# Swapping side chains on a minibinder for an ArsR/SmtB transcription factor

The target, an ArsR/SmtB family transcription factor from Rhizobium rhizogenes: MIENDIFRALADPTRRAIFEKLAAGSTNASALREGMEISQPAMSQHLSALRSAGLIKDERQGRFVNYEVDPDGLALIAQWLAKYRAYWPARIDALKLLLKDMDQ

The starting minibinder, 89 residues long: SKKKEIKKEIEKGLVKIEFSVLYLQADLYSEVEKELEENVNPDDYSDEELAKIEAEYKKKWEKAVIERIPPLVQRLLKELLEKIKKILQ

Here is the predicted structure of the unmutated complex.
């Protein structure tokens, strides 16, 4: 199967946790490690795998490297979720409407 | 307030459902990829034959995804609604 670097990268629970933390907000590797209790080499390998899959990108900010979710990777994920959206229970739409009404 | 707490739970629950469906796709992809590797020796086939075999396994993966989405999302919705019910008590 010629896809899917994203699926392979997300087959690991630790990389899922890292991806979800970065989806909540960009940060650096030291901050990620404090929340996860993994070694610096292991974190570096996980971040490299996520970056190679196009899920995250890095940006140098002075002496530190900041990581964030890559918008291009997010767009692919959104397409895949949308492809099978018709199979989700219709009640999901009702909850989204309720949430929208609660914003007023 | 209860309204603010319920809003947060719905937001969290919807995000959890999105990630859970993504992870379902990834988990099933790994299972199908392993099955392909265990049952198909690439040395036995031309590139054209391998592409057809891979397309068959992709269809198998897609069928599994479609079959498992409704019960997964229904279960997560039930859990979310139970959390909301507790807030309202």
């Amino acid at each position: 199967m010629i896809e899917n670097d994203i699926f392979r990268a997300l087959a690991d629970p630790t990389r899922r946790a890292i991806f979800e933390k970065l989806a909540a907000g960009s940060t650096n590797a030291s901050a990620l490690r404090e929340g996860m209790e993994i070694s610096q080499p292991a974190m570096s390998q996980h971040l490299s795998a996520l970056r190679s899959a196009g899920l995250i990108k890095d940006e140098r900010q002075g002496r530190f490297v900041n990581y964030e979710v890559d918008p291009d990777g997010l767009a692919l994920i959104a397409q895949w979720l949308a492809k099978y959206r018709a199979y989700w229970p219709a009640r999901i739409d009702a909850l989204k409407l309720l949430l929208k009404d609660m914003d007023q | 307030s209860k309204k603010k707490e319920i809003k947060k739970e719905i937001e969290k629950g919807l995000v959890k459902i999105e990630f859970s469906v993504l992870y379902l796709q990834a988990d099933l992809y790994s299972e199908v990829e392993k099955e392909l590797e265990e049952n198909v020796n690439p040395d036995d086939y031309s590139d054209e034959e391998l592409a057809k075999i891979e397309a068959e396994y992709k269809k198998k993966w897609e069928k599994a995804v479609i079959e498992r989405i409704p019960p997964l999302v229904q279960r997560l919705l039930k859990e979310l609604l139970e959390k909301i019910k507790k807030i309202l008590q």

The binder lays two helices across a mostly helical site. There the target offers hydrophobic side chains, including F7, L10, Y84, W88, I92 and L99, alongside charged ones such as R8, R16 and D103.

All structures and binding outcomes here are computed, and none has been checked by experiment. Each trial modifies the incumbent, the best design so far, and its swaps are kept only if they improve on it.

## Trial 1: Q25→G and L77→D

Q: Binder Q25 rests on target F7, and binder L77 on target I92. Do Q25→G and L77→D push predicted affinity up or down?

A: Up, and this becomes the incumbent. D77 keeps the contact and adds a salt bridge to target R91. G25 only grazes the target, but binder V21 now meets target W80, and binder L22 meets target F7. Charge pairing, a closer fit or both may be responsible.

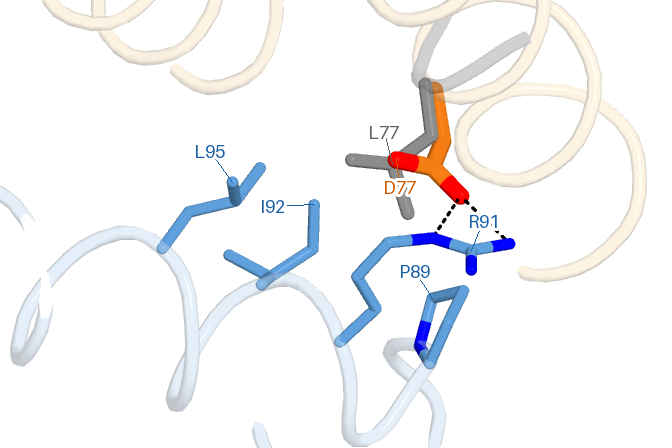
L77→D near target P89, R91, I92 and L95, with the old side chain gray, the new one orange and target residues blue. Throughout, dashed lines are the polar contacts of just the one model drawn; some don't hold up in repeat predictions, and the text doesn't count them.

## Trial 2: E54→K

Q: In the incumbent, E54 has no lasting target contact. Does E54→K weaken predicted binding?

A: No, it is about the same. Lysine also stays clear of the target, which probably explains the tolerance, although binder E18 loses its salt bridge to target K96.

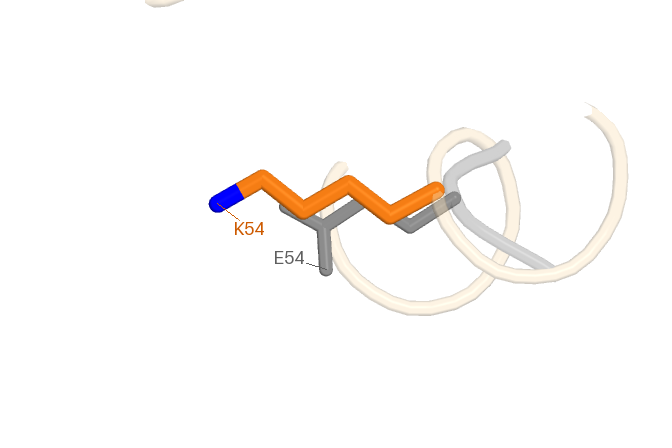
E54→K, with no target residue close enough to draw.

## Trial 3: F19→L

Q: Binder F19 lies against the target's own F19 and E20. Is modelled complex formation favoured or disfavoured by F19→L?

A: Neither. Leucine retains only target E20, suggesting that the contact between the rings adds little.

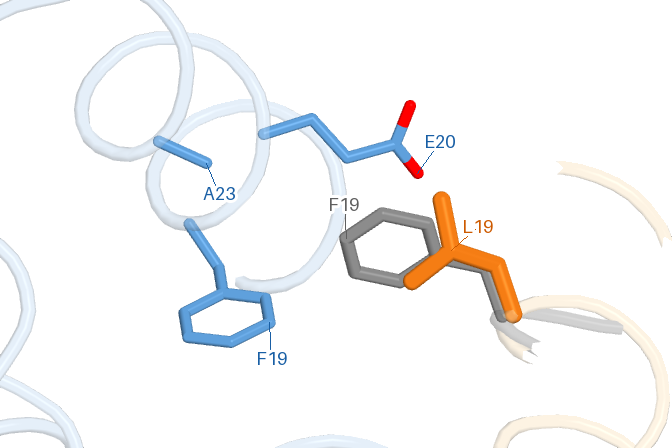
Binder F19→L beside target F19, E20 and A23.

## Trial 4: Y29→F

Q: Binder Y29 touches target N4, F7 and R8. With Y29→F, would predicted binding suffer?

A: No, it would hold steady. Phenylalanine keeps the same neighbours, so the hydroxyl looks dispensable.

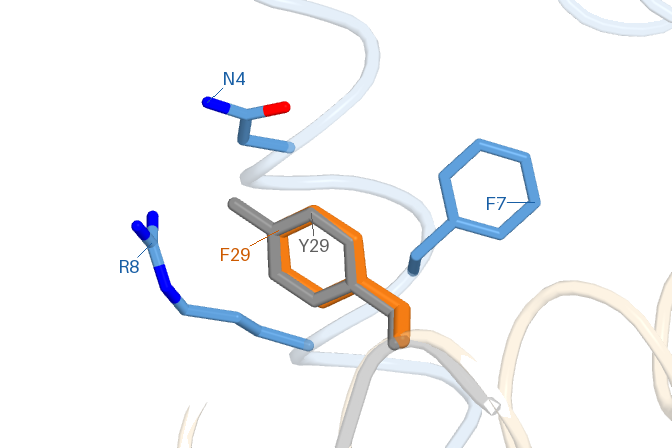
Y29→F beside target N4, F7 and R8.

## Trial 5: Y23→F

Q: Binder Y23 leans on target R16 and E20, with a backbone hydrogen bond to the former and a hydrogen bond to the latter. How does Y23→F change predicted affinity?

A: It stays about level. Phenylalanine gives up the bond to target E20, keeps the other contacts and reaches target L10. The ring seems sufficient.

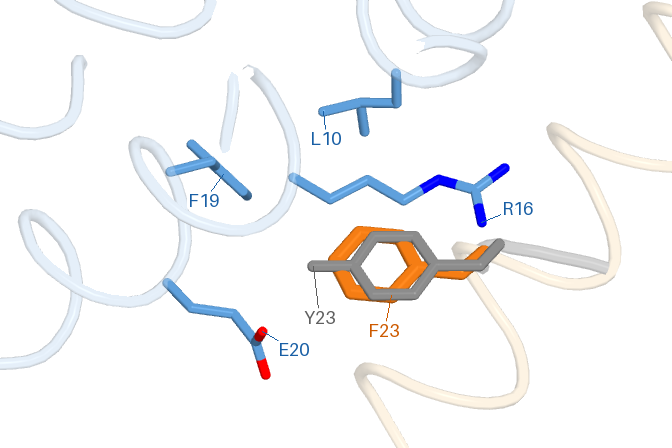
Y23→F among target L10, R16, F19 and E20.

## Trial 6: K7→R and I69→L

Q: Binder K7 touches target M102 and pairs with target D103, while binder I69 sits against target Y84 and Y87. Do K7→R and I69→L raise or lower expected affinity?

A: Neither, it seems. Both keep their contacts, with arginine adding target L99 and leucine adding target W88. Conserving charge and hydrophobicity plausibly preserves their roles.

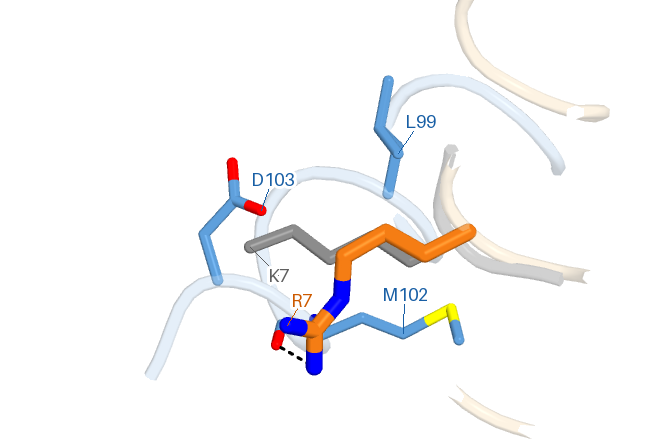
K7→R near target L99, M102 and D103.

## Trial 7: Y29→R and I66→V

Q: Binder Y29 meets target N4, F7 and R8, and binder I66 meets target Y84 and Y87. Are Y29→R and I66→V predicted to make a weaker binder?

A: No, a comparable one. Arginine touches target M1 and F7 and hydrogen-bonds to target N4, perhaps making up for the lost ring. Valine still reaches both tyrosines.

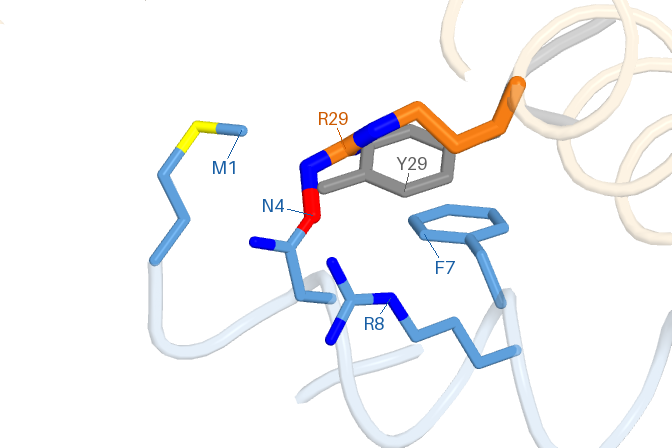
Y29→R beside target M1, N4, F7 and R8.

## Trial 8: L22→A and D27→R

Q: Binder L22 nestles among target F7, L10 and I77, and binder D27 forms a salt bridge with target R16. Do L22→A and D27→R favour or disfavour the modelled complex?

A: They strongly disfavour it. Alanine merely brushes the hydrophobic patch, and the new arginine finds no stable partner. An underfilled interface and a positive charge replacing the partner of target R16 are both plausible causes, which this trial cannot separate.

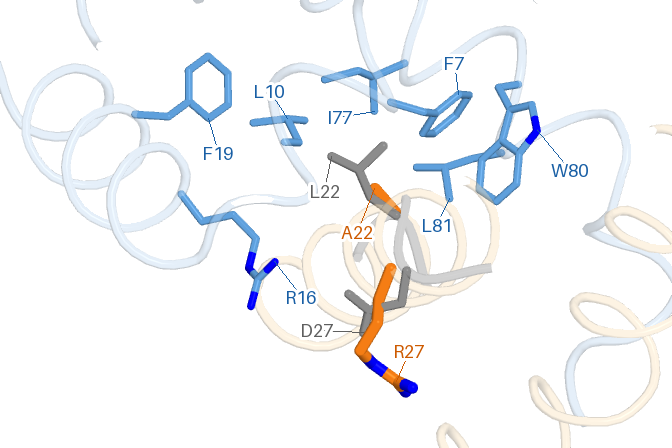
L22→A and D27→R with target residues including F7, L10, R16 and I77.

## Trial 9: G25→L and E33→Q

Q: Binder G25 skims target F7 and W80, while binder E33 forms a salt bridge with target R8. Would predicted binding suffer under G25→L and E33→Q?

A: Yes, it would. Neutral glutamine loses the bridge. Leucine meets target F7 and Y84, but binder V21 and L22 lose the contacts gained in trial 1. Bulk at position 25 may hold the surfaces apart, though the missing charge could also explain the drop.

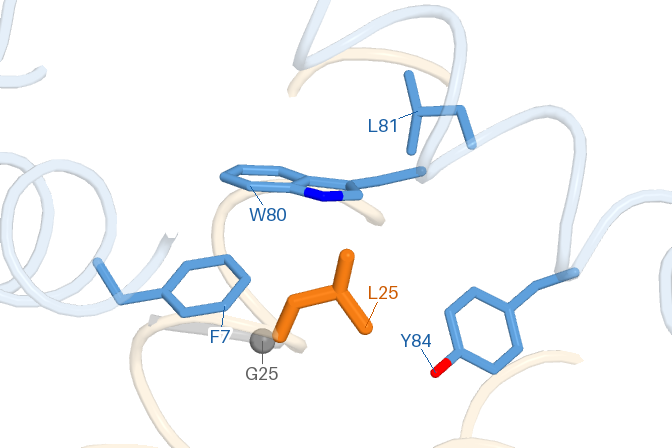
G25→L among target F7, W80, L81 and Y84.

## Trial 10: Y23→E and E33→Q

Q: Binder Y23 lies against target R16 and E20, and binder E33 pairs with target R8. What happens to predicted affinity with Y23→E and E33→Q?

A: It falls. E23 gains a salt bridge to target R16 but leaves target E20, and Q33 again loses target R8. The new charge pair apparently cannot cover the combined losses.

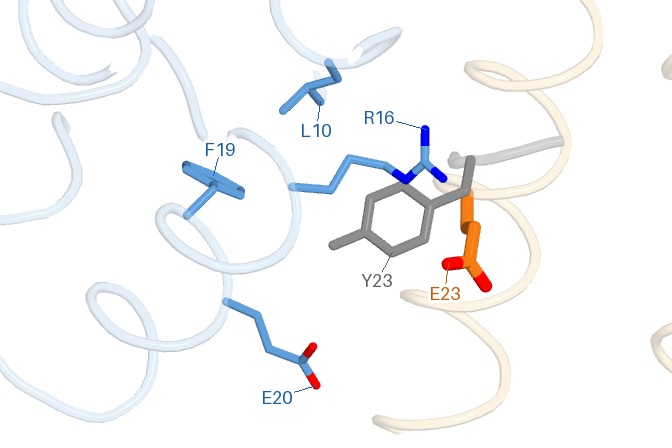
Y23→E near target L10, R16, F19 and E20.

## Trial 11: E11→R

Q: Binder E11 touches target L99. Does E11→R push computed affinity up or down?

A: Neither direction. Arginine keeps that contact and forms a salt bridge with target D103, while binder L22 loses target F7. The bridge may earn little because water competes for both charges.

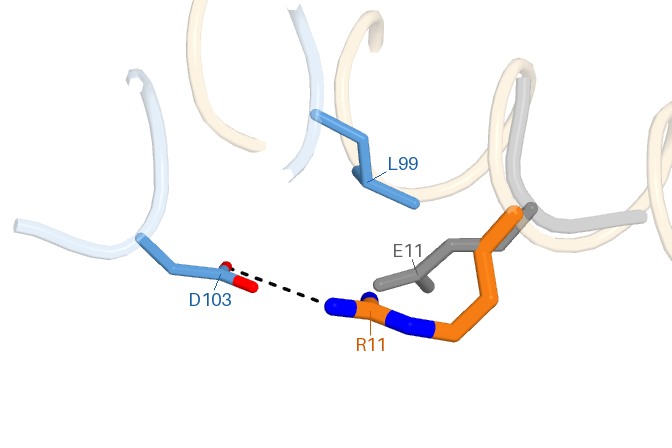
E11→R beside target L99 and D103.

## Trial 12: F19→T and L81→K

Q: Binder F19 contacts target F19 and E20, and binder L81 contacts target R91. Do F19→T and L81→K weaken predicted binding?

A: No, it is essentially unchanged. Threonine makes no persistent contact, and lysine stays against target R91 despite their like charges. Both positions appear peripheral.

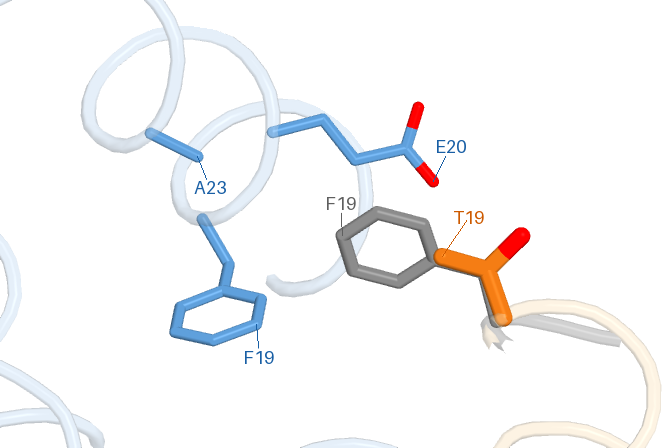
Binder F19→T near target F19, E20 and A23.

## Trial 13: L22→V

Q: Binder L22 sits among target F7, L10 and I77. Is the modelled complex favoured or disfavoured by L22→V?

A: Neither. Valine trades those contacts for target L81, so a smaller branched hydrophobe seems adequate. The cost in trial 8 could therefore come from shrinking further, from the charge reversal, or from both.

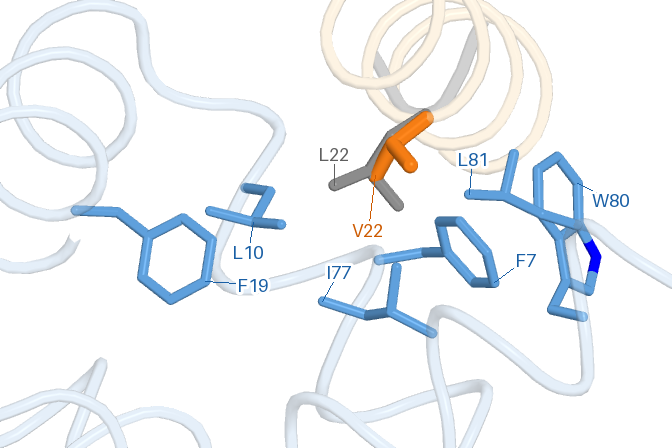
L22→V with target residues including F7, L10, I77 and L81.

## Trial 14: I17→M and Y23→E

Q: Binder I17 rests on target W88, and binder Y23 on target R16 and E20. If I17→M and Y23→E were made, would predicted binding suffer?

A: Yes. Methionine shifts to target I92, and glutamate again pairs with target R16. Both designs carrying Y23→E fare worse and separate binder A26 from target F7. This hints that the ring matters, although that swap is never tested alone.

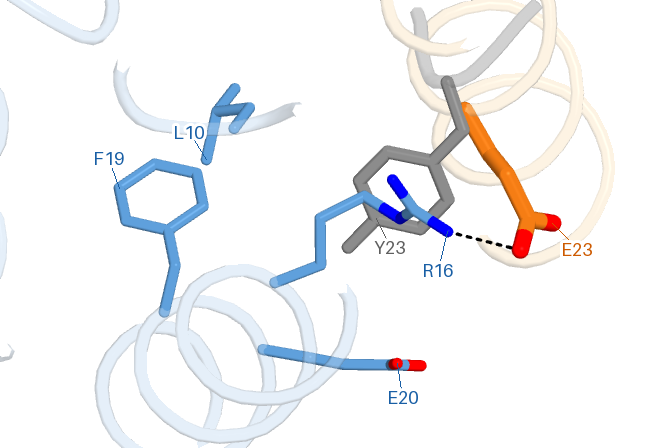
Y23→E among target L10, R16, F19 and E20.

## Trial 15: L14→G

Q: Binder L14 lies across target I92, L95 and K96. How does predicted affinity respond to L14→G?

A: It holds steady. Glycine loses those contacts, while elsewhere some pairings break and others form. The contacts do not readily explain this tolerance.

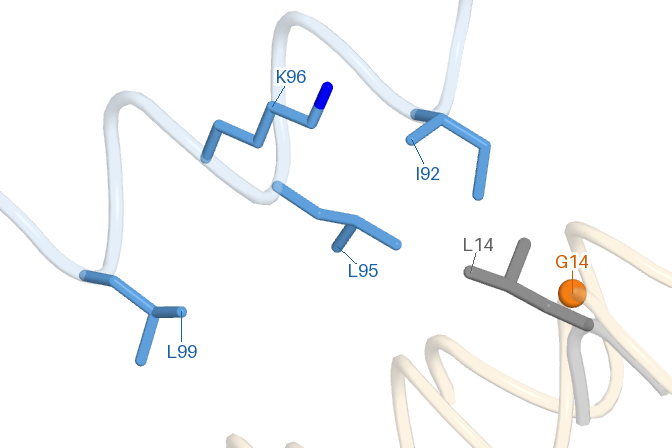
L14→G near target I92, L95, K96 and L99.

## Trial 16: I69→Q

Q: Binder I69 touches target Y84 and Y87. Does I69→Q move predicted affinity up or down?

A: Up, making this the incumbent. Glutamine stays against target Y84 and hydrogen-bonds to target W88. Leucine reaches that tryptophan in trial 6 with no overall gain, so the likely benefit is a polar partner for the indole NH.

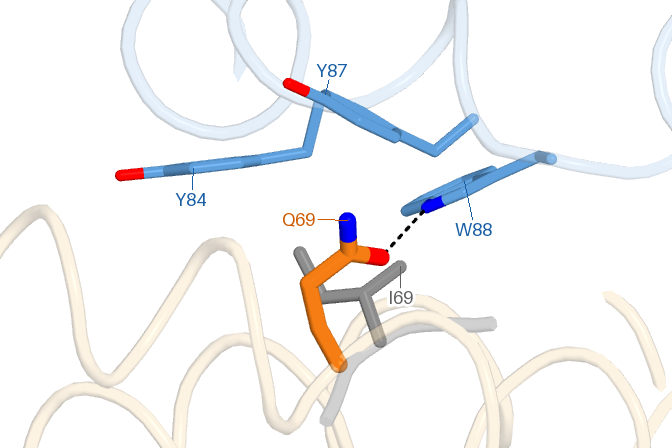
I69→Q beside target Y84, Y87 and W88.

## Trial 17: E11→F and E18→D

Q: Binder E11 touches target L99, while binder E18 lies on target L81 and W88 and pairs with target K96. Do E11→F and E18→D weaken predicted binding?

A: Yes, they do. Phenylalanine finds no lasting contact. Aspartate keeps target L81, loses target W88 and switches its salt bridge to target R85. Shorter reach, an unpartnered hydrophobic ring or both may be to blame.

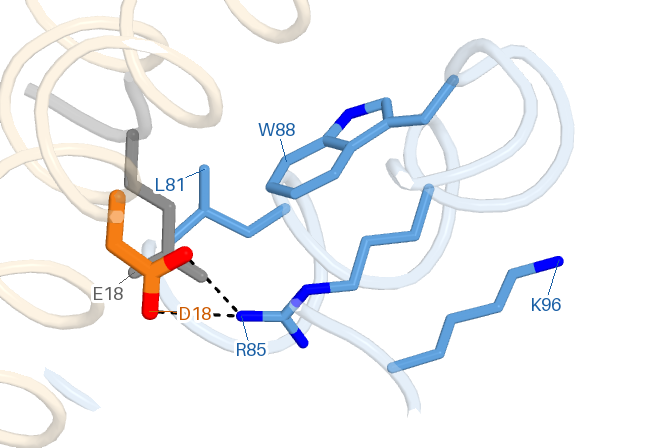
E18→D among target L81, R85, W88 and K96.

## The final design: Q25→G, I69→Q and L77→D

The best design comes from trial 16: SKKKEIKKEIEKGLVKIEFSVLYLGADLYSEVEKELEENVNPDDYSDEELAKIEAEYKKKWEKAVIERQPPLVQRLDKELLEKIKKILQ

It is predicted to bind far better than the starting design, and its interface is modelled with confidence.

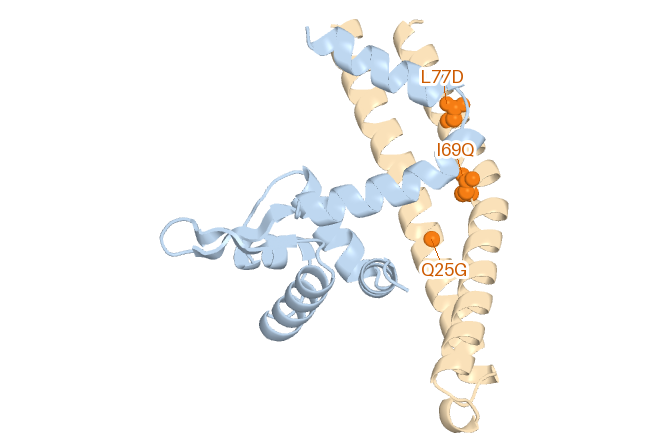
The final complex, with the target pale blue, the binder pale orange and side chains that differ from the start as orange spheres.

## What this target wants

The predictions favour a hydrophobic centre, with binder I17, V21, L22 and A26 covering the patch around target F7, L10, W80 and W88. Position 22 accepts leucine or valine, and position 23 either tyrosine or phenylalanine. The clearest single gain is glutamine at binder position 69, hydrogen-bonding to target W88. Glycine at 25 and aspartate at 77, facing target R91, are favoured as a pair.

Binder E18, D27 and E33 look worth keeping as acidic partners for target K96, R16 and R8, respectively. Binder positions 14, 19, 29 and 54 tolerate the swaps tried.

Every setback involves paired swaps, so individual blame is uncertain. The predictions argue most strongly against combining alanine at binder position 22 with arginine at 27. They also suggest avoiding bulk at 25, an acid at 23, a neutral residue at 33, and phenylalanine at 11 together with a shortened acid at 18.